# Reworking an antibody interface with peptide deformylase

Target, peptide deformylase: MIKKICLLGDPRLYEVSKEVKQEETEQMKVLQQDLHDTMMEYRRVHHAGRAIAAPQIGVRKRVLYMNTGQPVLFINPVLEFPDMEKMEVLDDCMSFPGLRVWVERYGRCRIHYRDLDWKEYSMELEGDLAELLQHEYDHLDGILATMRARDSRSFVMTDE

Starting antibody Fv: VH: EVQLVESGGGLVQPGGSLRLSCAASGYLIYFQGTHWVRQAPGKGLEWVGMIIPSNDAIRFNPNFKDRFTISADTSKNTAYLQMNSLRAEDTAVYYCATRGVASEAFDYWGQGTLVTVSS VL: DIQMTQSPSSLSASVGDRVTITCKSSQSLYNSKRNKNALAWYQQKPGKAPKLLIYWADKLQSGVPSRFSGSGSGTDFTLTISSLQPEDFATYYCQQYLELPFTFGQGTKVEIK

The site consists mainly of target strands, including Glu120 through Glu126, plus neighbouring loops and helical Leu129. It mixes hydrophobic residues (Met66, Val72, Met123) with charged ones (Arg108, Arg110, Glu124, Glu126). Antibody numbering runs sequentially along each chain. Every structure and binding outcome here is a computer prediction, not a measurement.

## Step 1: light-chain arginine 34 to asparagine

Can a neutral amide stand in for arginine?

Result: Predicted affinity decreases sharply. Arg34 forms a salt bridge with target Glu126, despite lying near positive Arg108. Asparagine cannot supply that charge, which may explain why the variant has no reliable pose.

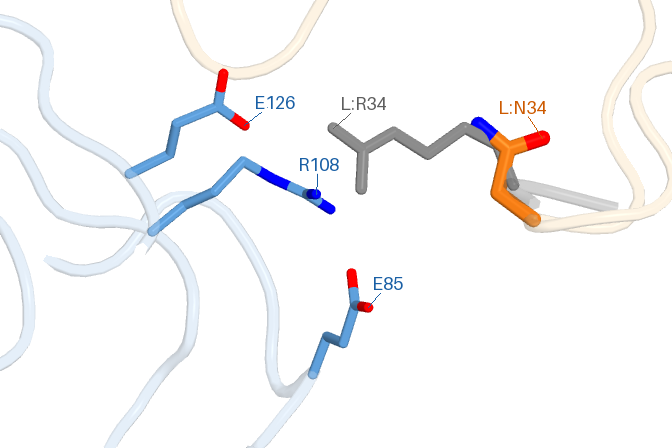
Light-chain arginine 34 to asparagine, overlaid on the earlier pose near target Arg108 and Glu126, with the old side chain gray, the new orange and target residues blue. Dashes in these pictures mark polar contacts in a single prediction; the description keeps to bonds found in a majority of the models.

## Step 2: heavy-chain tyrosine 27 to glycine

What does this ring contribute?

Result: The predicted loss is large. Tyr27 only grazes target Tyr121 and Ser122, yet with glycine the antibody's placement becomes uncertain. The ring may support its own loop, CDR-H1.

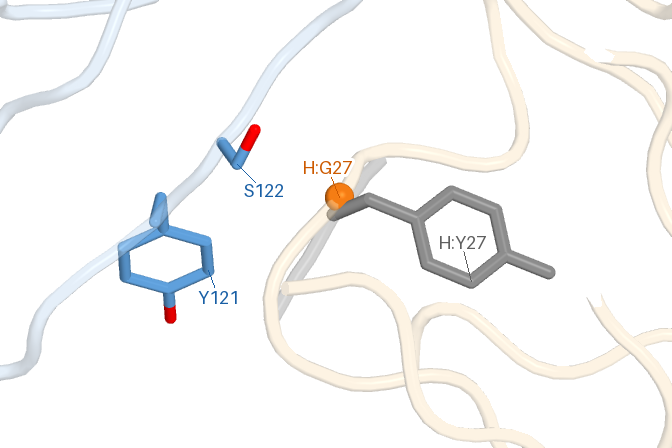
Heavy-chain tyrosine 27 to glycine, beside target Tyr121 and Ser122.

## Step 3: heavy-chain leucine 28 to phenylalanine, light-chain arginine 34 to lysine

Do two chemically similar replacements fit?

Result: The pair is far inferior by the score. Leu28 originally rests against target Val72 and Tyr121, while Arg34 pairs with Glu126. No dependable pose emerges, and neither replacement can be singled out.

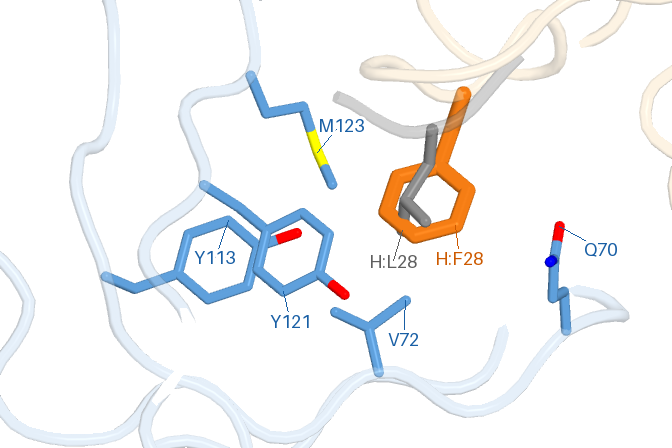
Heavy-chain leucine 28 to phenylalanine, near target Val72, Tyr121 and Met123.

## Step 4: heavy-chain glutamine 32 to arginine

Does a positive charge suit a position beside glutamate?

Result: Predicted affinity decreases. Gln32 lies against target Glu124, whereas arginine hardly reaches it and forms no salt bridge. Heavy-chain Val101 gains contact with target Glu126, but heavy-chain Ala102 leaves Pro82.

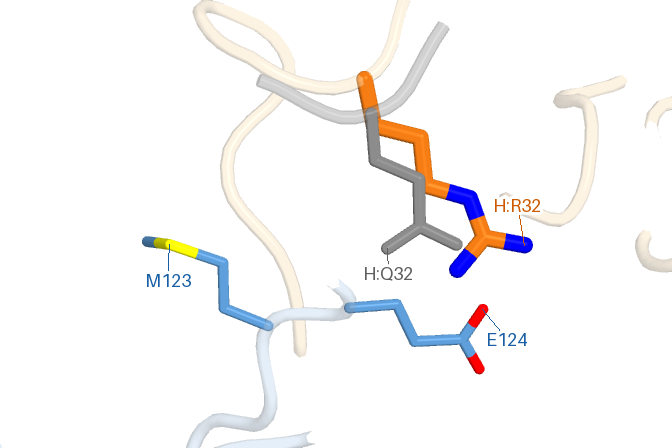
Heavy-chain glutamine 32 to arginine, beside target Met123 and Glu124.

## Step 5: heavy-chain glycine 26 to proline and leucine 28 to phenylalanine

How does a stiffer, bulkier loop fare?

Result: It brings a large predicted loss, with no trustworthy pose. Gly26 makes a backbone-to-backbone hydrogen bond with target Ser122. Proline could disturb that geometry, or phenylalanine could crowd Leu28's place by target Val72 and Tyr121.

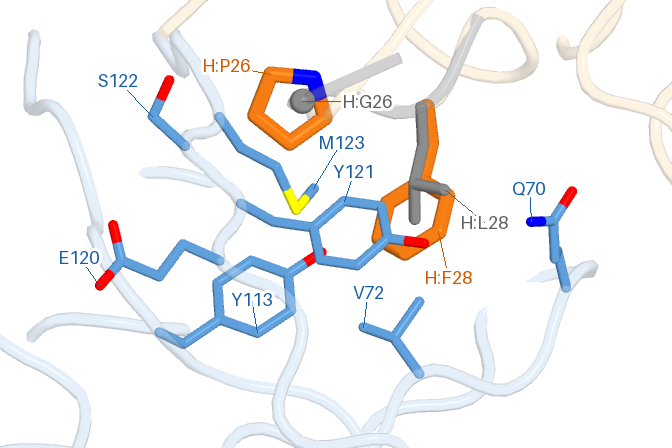
Heavy-chain glycine 26 to proline and leucine 28 to phenylalanine, overlaid on the earlier pose near target Val72, Tyr121 and Ser122.

## Step 6: heavy-chain glutamate 104 to phenylalanine

What happens when neighbouring like charges become one?

Result: The variant is inferior by the score. Glu104 sits close to target Glu126. Phenylalanine removes that apparent repulsion but only brushes Arg108 and Glu126, perhaps leaving a hydrophobic ring poorly buried among charges.

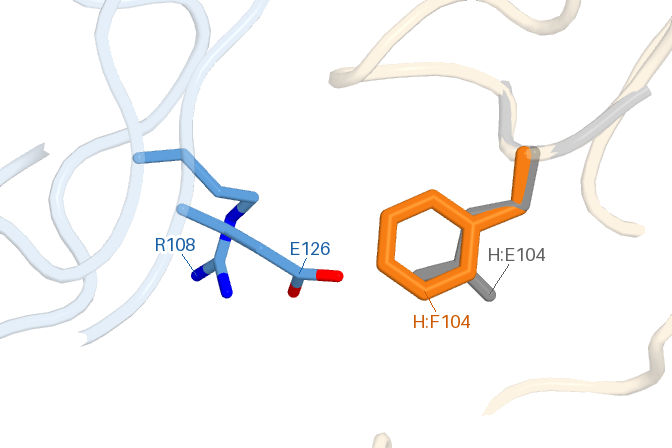
Heavy-chain glutamate 104 to phenylalanine, near target Arg108 and Glu126.

## Step 7: heavy-chain leucine 28 to methionine

Is another hydrophobic side chain equivalent?

Result: Predicted affinity decreases steeply, and the pose becomes unreliable. Leucine's branched shape may fit target Val72 and Tyr121 better than flexible methionine does.

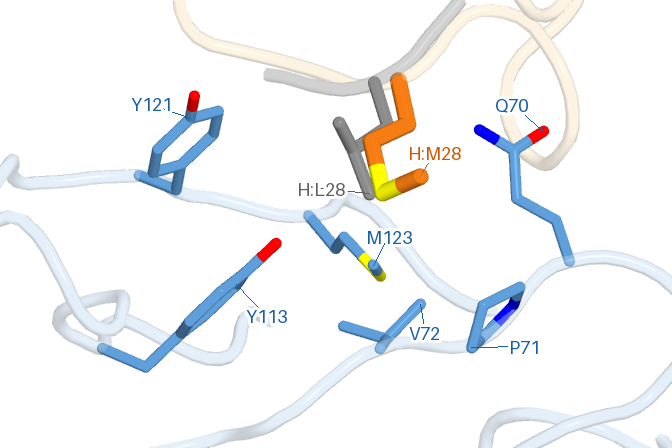
Heavy-chain leucine 28 to methionine, near target Val72, Tyr113 and Tyr121.

## Step 8: heavy-chain glycine 26 to aspartate

How does a short acid behave here?

Result: This is a large predicted loss. Without a credible pose, the backbone bond to target Ser122 cannot be confirmed. Negative charge near target Glu120 is one possible cause.

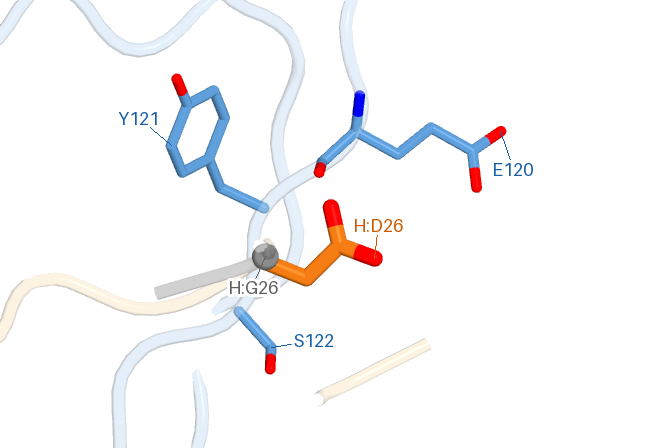
Heavy-chain glycine 26 to aspartate, overlaid on the earlier pose near target Glu120, Tyr121 and Ser122.

## Step 9: heavy-chain alanine 57 to glutamate, light-chain asparagine 31 to serine

What do these replacements in CDR-H2 and CDR-L1 do?

Result: Together they give a predicted gain and become the running best. Neither position touches the target consistently, before or after, so contacts explain nothing and the credit stays shared.

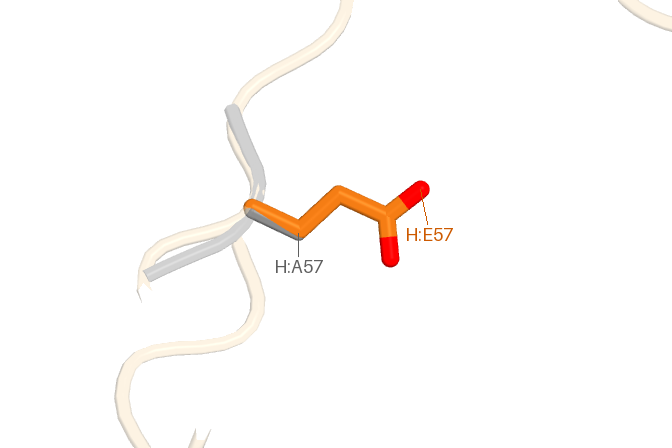
Heavy-chain alanine 57 to glutamate, with no target residue close enough to draw.

## Step 10: heavy-chain asparagine 55 to lysine

How does a positive charge in CDR-H2 fare?

Result: Predicted affinity increases, and Lys55 joins the running best. Neither side chain holds a steady target contact. Longer-range attraction to target Glu126 is conceivable but unproven.

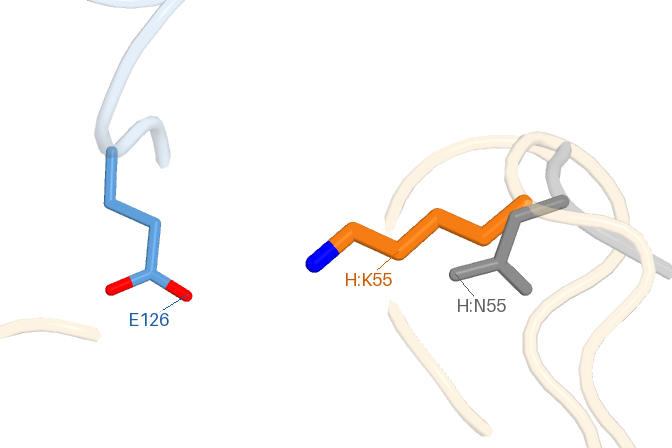
Heavy-chain asparagine 55 to lysine, with target Glu126.

## Step 11: heavy-chain valine 101 to asparagine

Can this CDR-H3 position be polar?

Result: The variant is far inferior by the score. Asparagine keeps valine's contacts with target Arg108 and Glu124, including the backbone hydrogen bond, and adds a bond to Leu125's backbone. Heavy-chain Leu28 gains target Met123, but heavy-chain Gln32 and Ala102 lose their packing against Glu124 and Pro82. The new bond may not repay the cost of burying an amide.

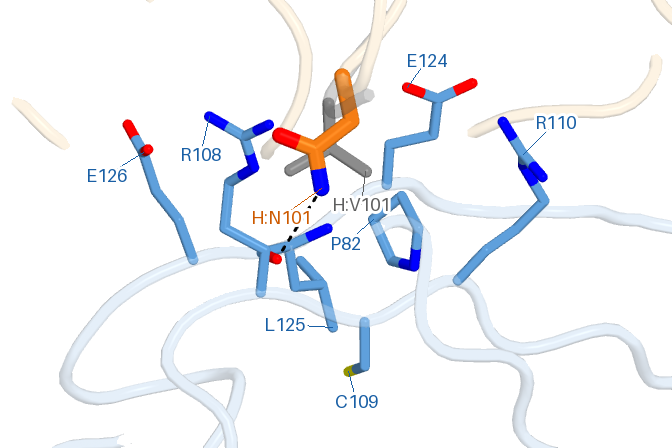
Heavy-chain valine 101 to asparagine, among target Arg108, Glu124 and Leu125.

## Step 12: heavy-chain tyrosine 27 to lysine and phenylalanine 31 to leucine

How does CDR-H1 respond without these two rings?

Result: A large predicted loss follows, with no settled pose. Phe31 nestles among target Met66, Val72, Met123 and Leu129, a patch leucine may underfill. However, Tyr27, already sensitive in step 2, could also be responsible.

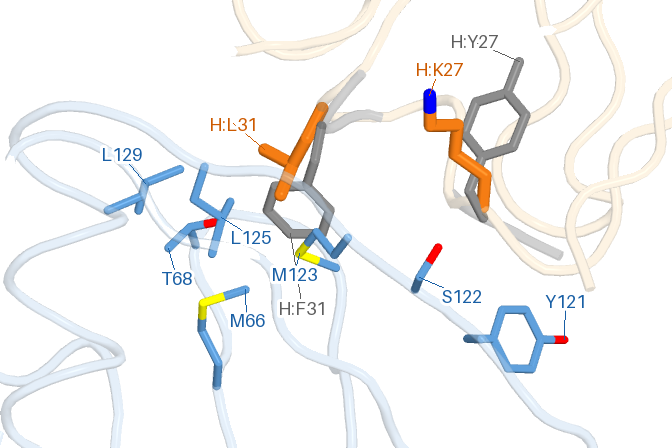
Heavy-chain tyrosine 27 to lysine and phenylalanine 31 to leucine, near target Met66, Tyr121, Met123 and Leu129.

## Step 13: heavy-chain glycine 100 to tryptophan

Is there room for the largest side chain?

Result: The variant is superior by the score and becomes the running best. Glycine scarcely meets target Glu124, while tryptophan spreads across Arg110, Ser122, Met123 and Glu124, plausibly covering unused surface. Heavy-chain Val101 gains target Leu125 and Glu126, and heavy-chain Ala102 gains a backbone hydrogen bond to Glu124, although heavy-chain Gln32 stops packing there.

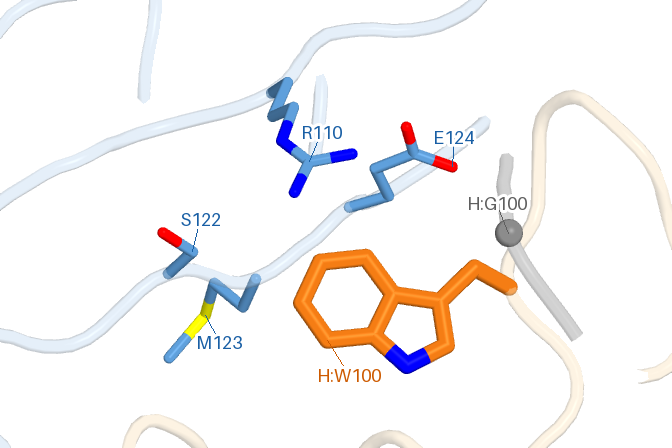
Heavy-chain glycine 100 to tryptophan, beside target Arg110, Ser122, Met123 and Glu124.

## Step 14: heavy-chain glycine 26 to isoleucine

Does a branched hydrophobic residue suit this position?

Result: Predicted affinity decreases greatly, and no convincing pose remains. Branching right beside the backbone may hinder the hydrogen bond to target Ser122.

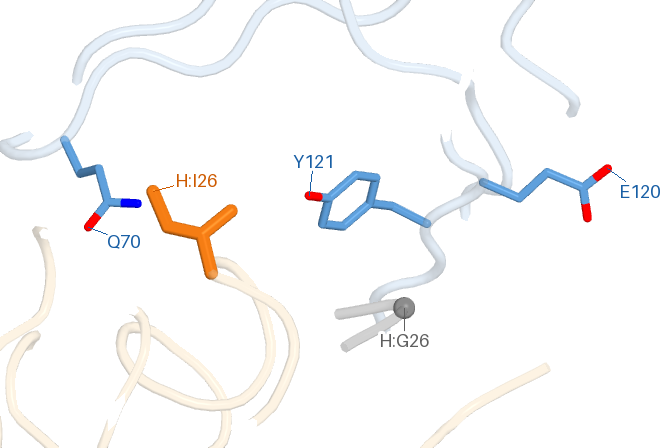
Heavy-chain glycine 26 to isoleucine, overlaid on the earlier pose near target Gln70, Glu120 and Tyr121.

## Step 15: heavy-chain glutamate 57 to alanine and tryptophan 100 to glycine

What does restoring two starting residues do?

Result: It produces a predicted loss. Tryptophan's broad contact disappears, along with the Val101 and Ala102 additions from step 13, while Gln32's packing returns. This agrees with tryptophan helping, though position 57, still without steady contact, may contribute.

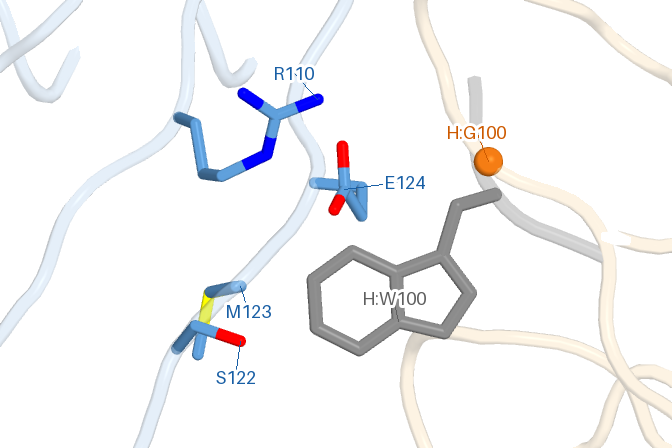
Heavy-chain tryptophan 100 to glycine, beside target Arg110, Ser122, Met123 and Glu124.

## Step 16: heavy-chain glycine 26 to leucine

How does isoleucine's isomer compare?

Result: Predicted affinity is essentially unchanged, so the running best keeps glycine. Leucine preserves the bond to target Ser122 and touches Lys119 and Tyr121, while heavy-chain Phe31 gains target Leu125. Size alone therefore cannot explain the earlier losses here. Branching farther from the backbone may help.

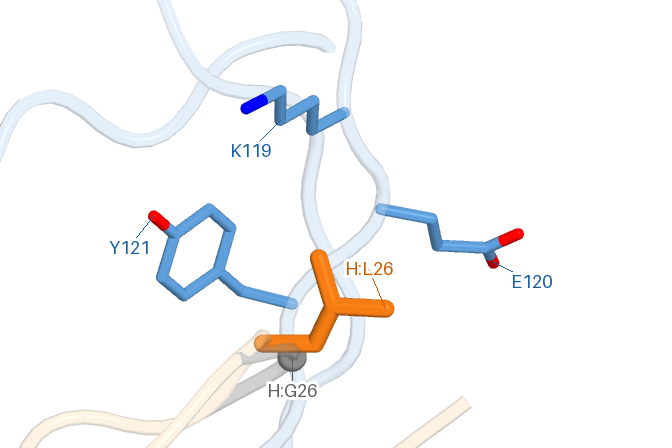
Heavy-chain glycine 26 to leucine, near target Lys119, Glu120 and Tyr121.

## Step 17: heavy-chain phenylalanine 31 to tyrosine

What does an added hydroxyl change?

Result: The two are about level by the score, and phenylalanine stays. Tyrosine retains target Met66, Val72 and Met123, loses Leu129, and hydrogen-bonds to Thr68 and Gln70's backbone. These changes apparently cancel.

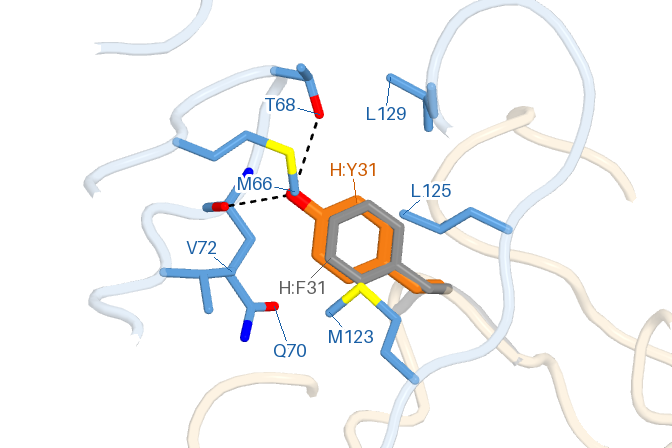
Heavy-chain phenylalanine 31 to tyrosine, among target Met66, Thr68, Gln70, Val72 and Met123.

## The overall best design

The design from step 13 carries heavy-chain Lys55, Glu57 and Trp100 with light-chain Ser31. It is far superior to the start by the score, with a confidently modelled interface. In that model, heavy-chain Gln32 also hydrogen-bonds to target Glu124's backbone, and heavy-chain Tyr108 to target Arg110.

Final sequence: VH: EVQLVESGGGLVQPGGSLRLSCAASGYLIYFQGTHWVRQAPGKGLEWVGMIIPSKDEIRFNPNFKDRFTISADTSKNTAYLQMNSLRAEDTAVYYCATRWVASEAFDYWGQGTLVTVSS VL: DIQMTQSPSSLSASVGDRVTITCKSSQSLYSSKRNKNALAWYQQKPGKAPKLLIYWADKLQSGVPSRFSGSGSGTDFTLTISSLQPEDFATYYCQQYLELPFTFGQGTKVEIK

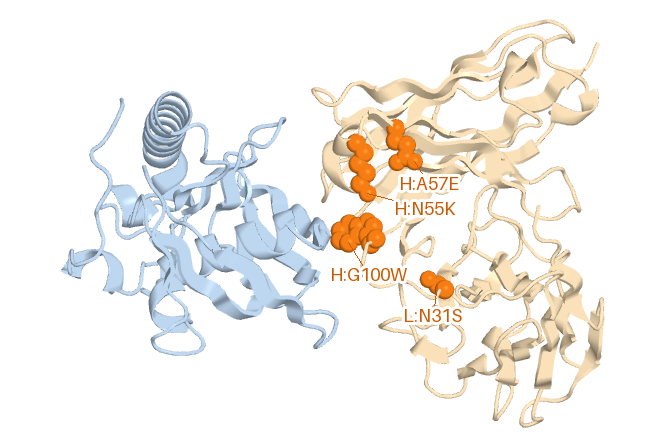
The final complex, with the target pale blue, the antibody pale orange and side chains that differ from the start as orange spheres.

## What this target wants

In CDR-H1, the predictions favor glycine or leucine at heavy-chain 26, preserving the backbone bond to target Ser122, then tyrosine at 27 and leucine at 28. Phenylalanine or tyrosine at 31 covers the target's hydrophobic patch.

In CDR-H3, they favor tryptophan at heavy-chain 100 and nonpolar valine at 101, along the target strand around Glu124. Light-chain Arg34 supplies the salt bridge to target Glu126. Heavy-chain Lys55 is also favored, as is heavy-chain Glu57 together with light-chain Ser31, though none makes steady contact.

The predictions argue against aspartate or isoleucine at heavy-chain 26, glycine at 27, methionine at 28, arginine at 32, asparagine at 101 and phenylalanine at 104, and against asparagine at light-chain 34. They favor broader packing that preserves the existing anchors, while extra hydrogen bonds alone bring no predicted gain.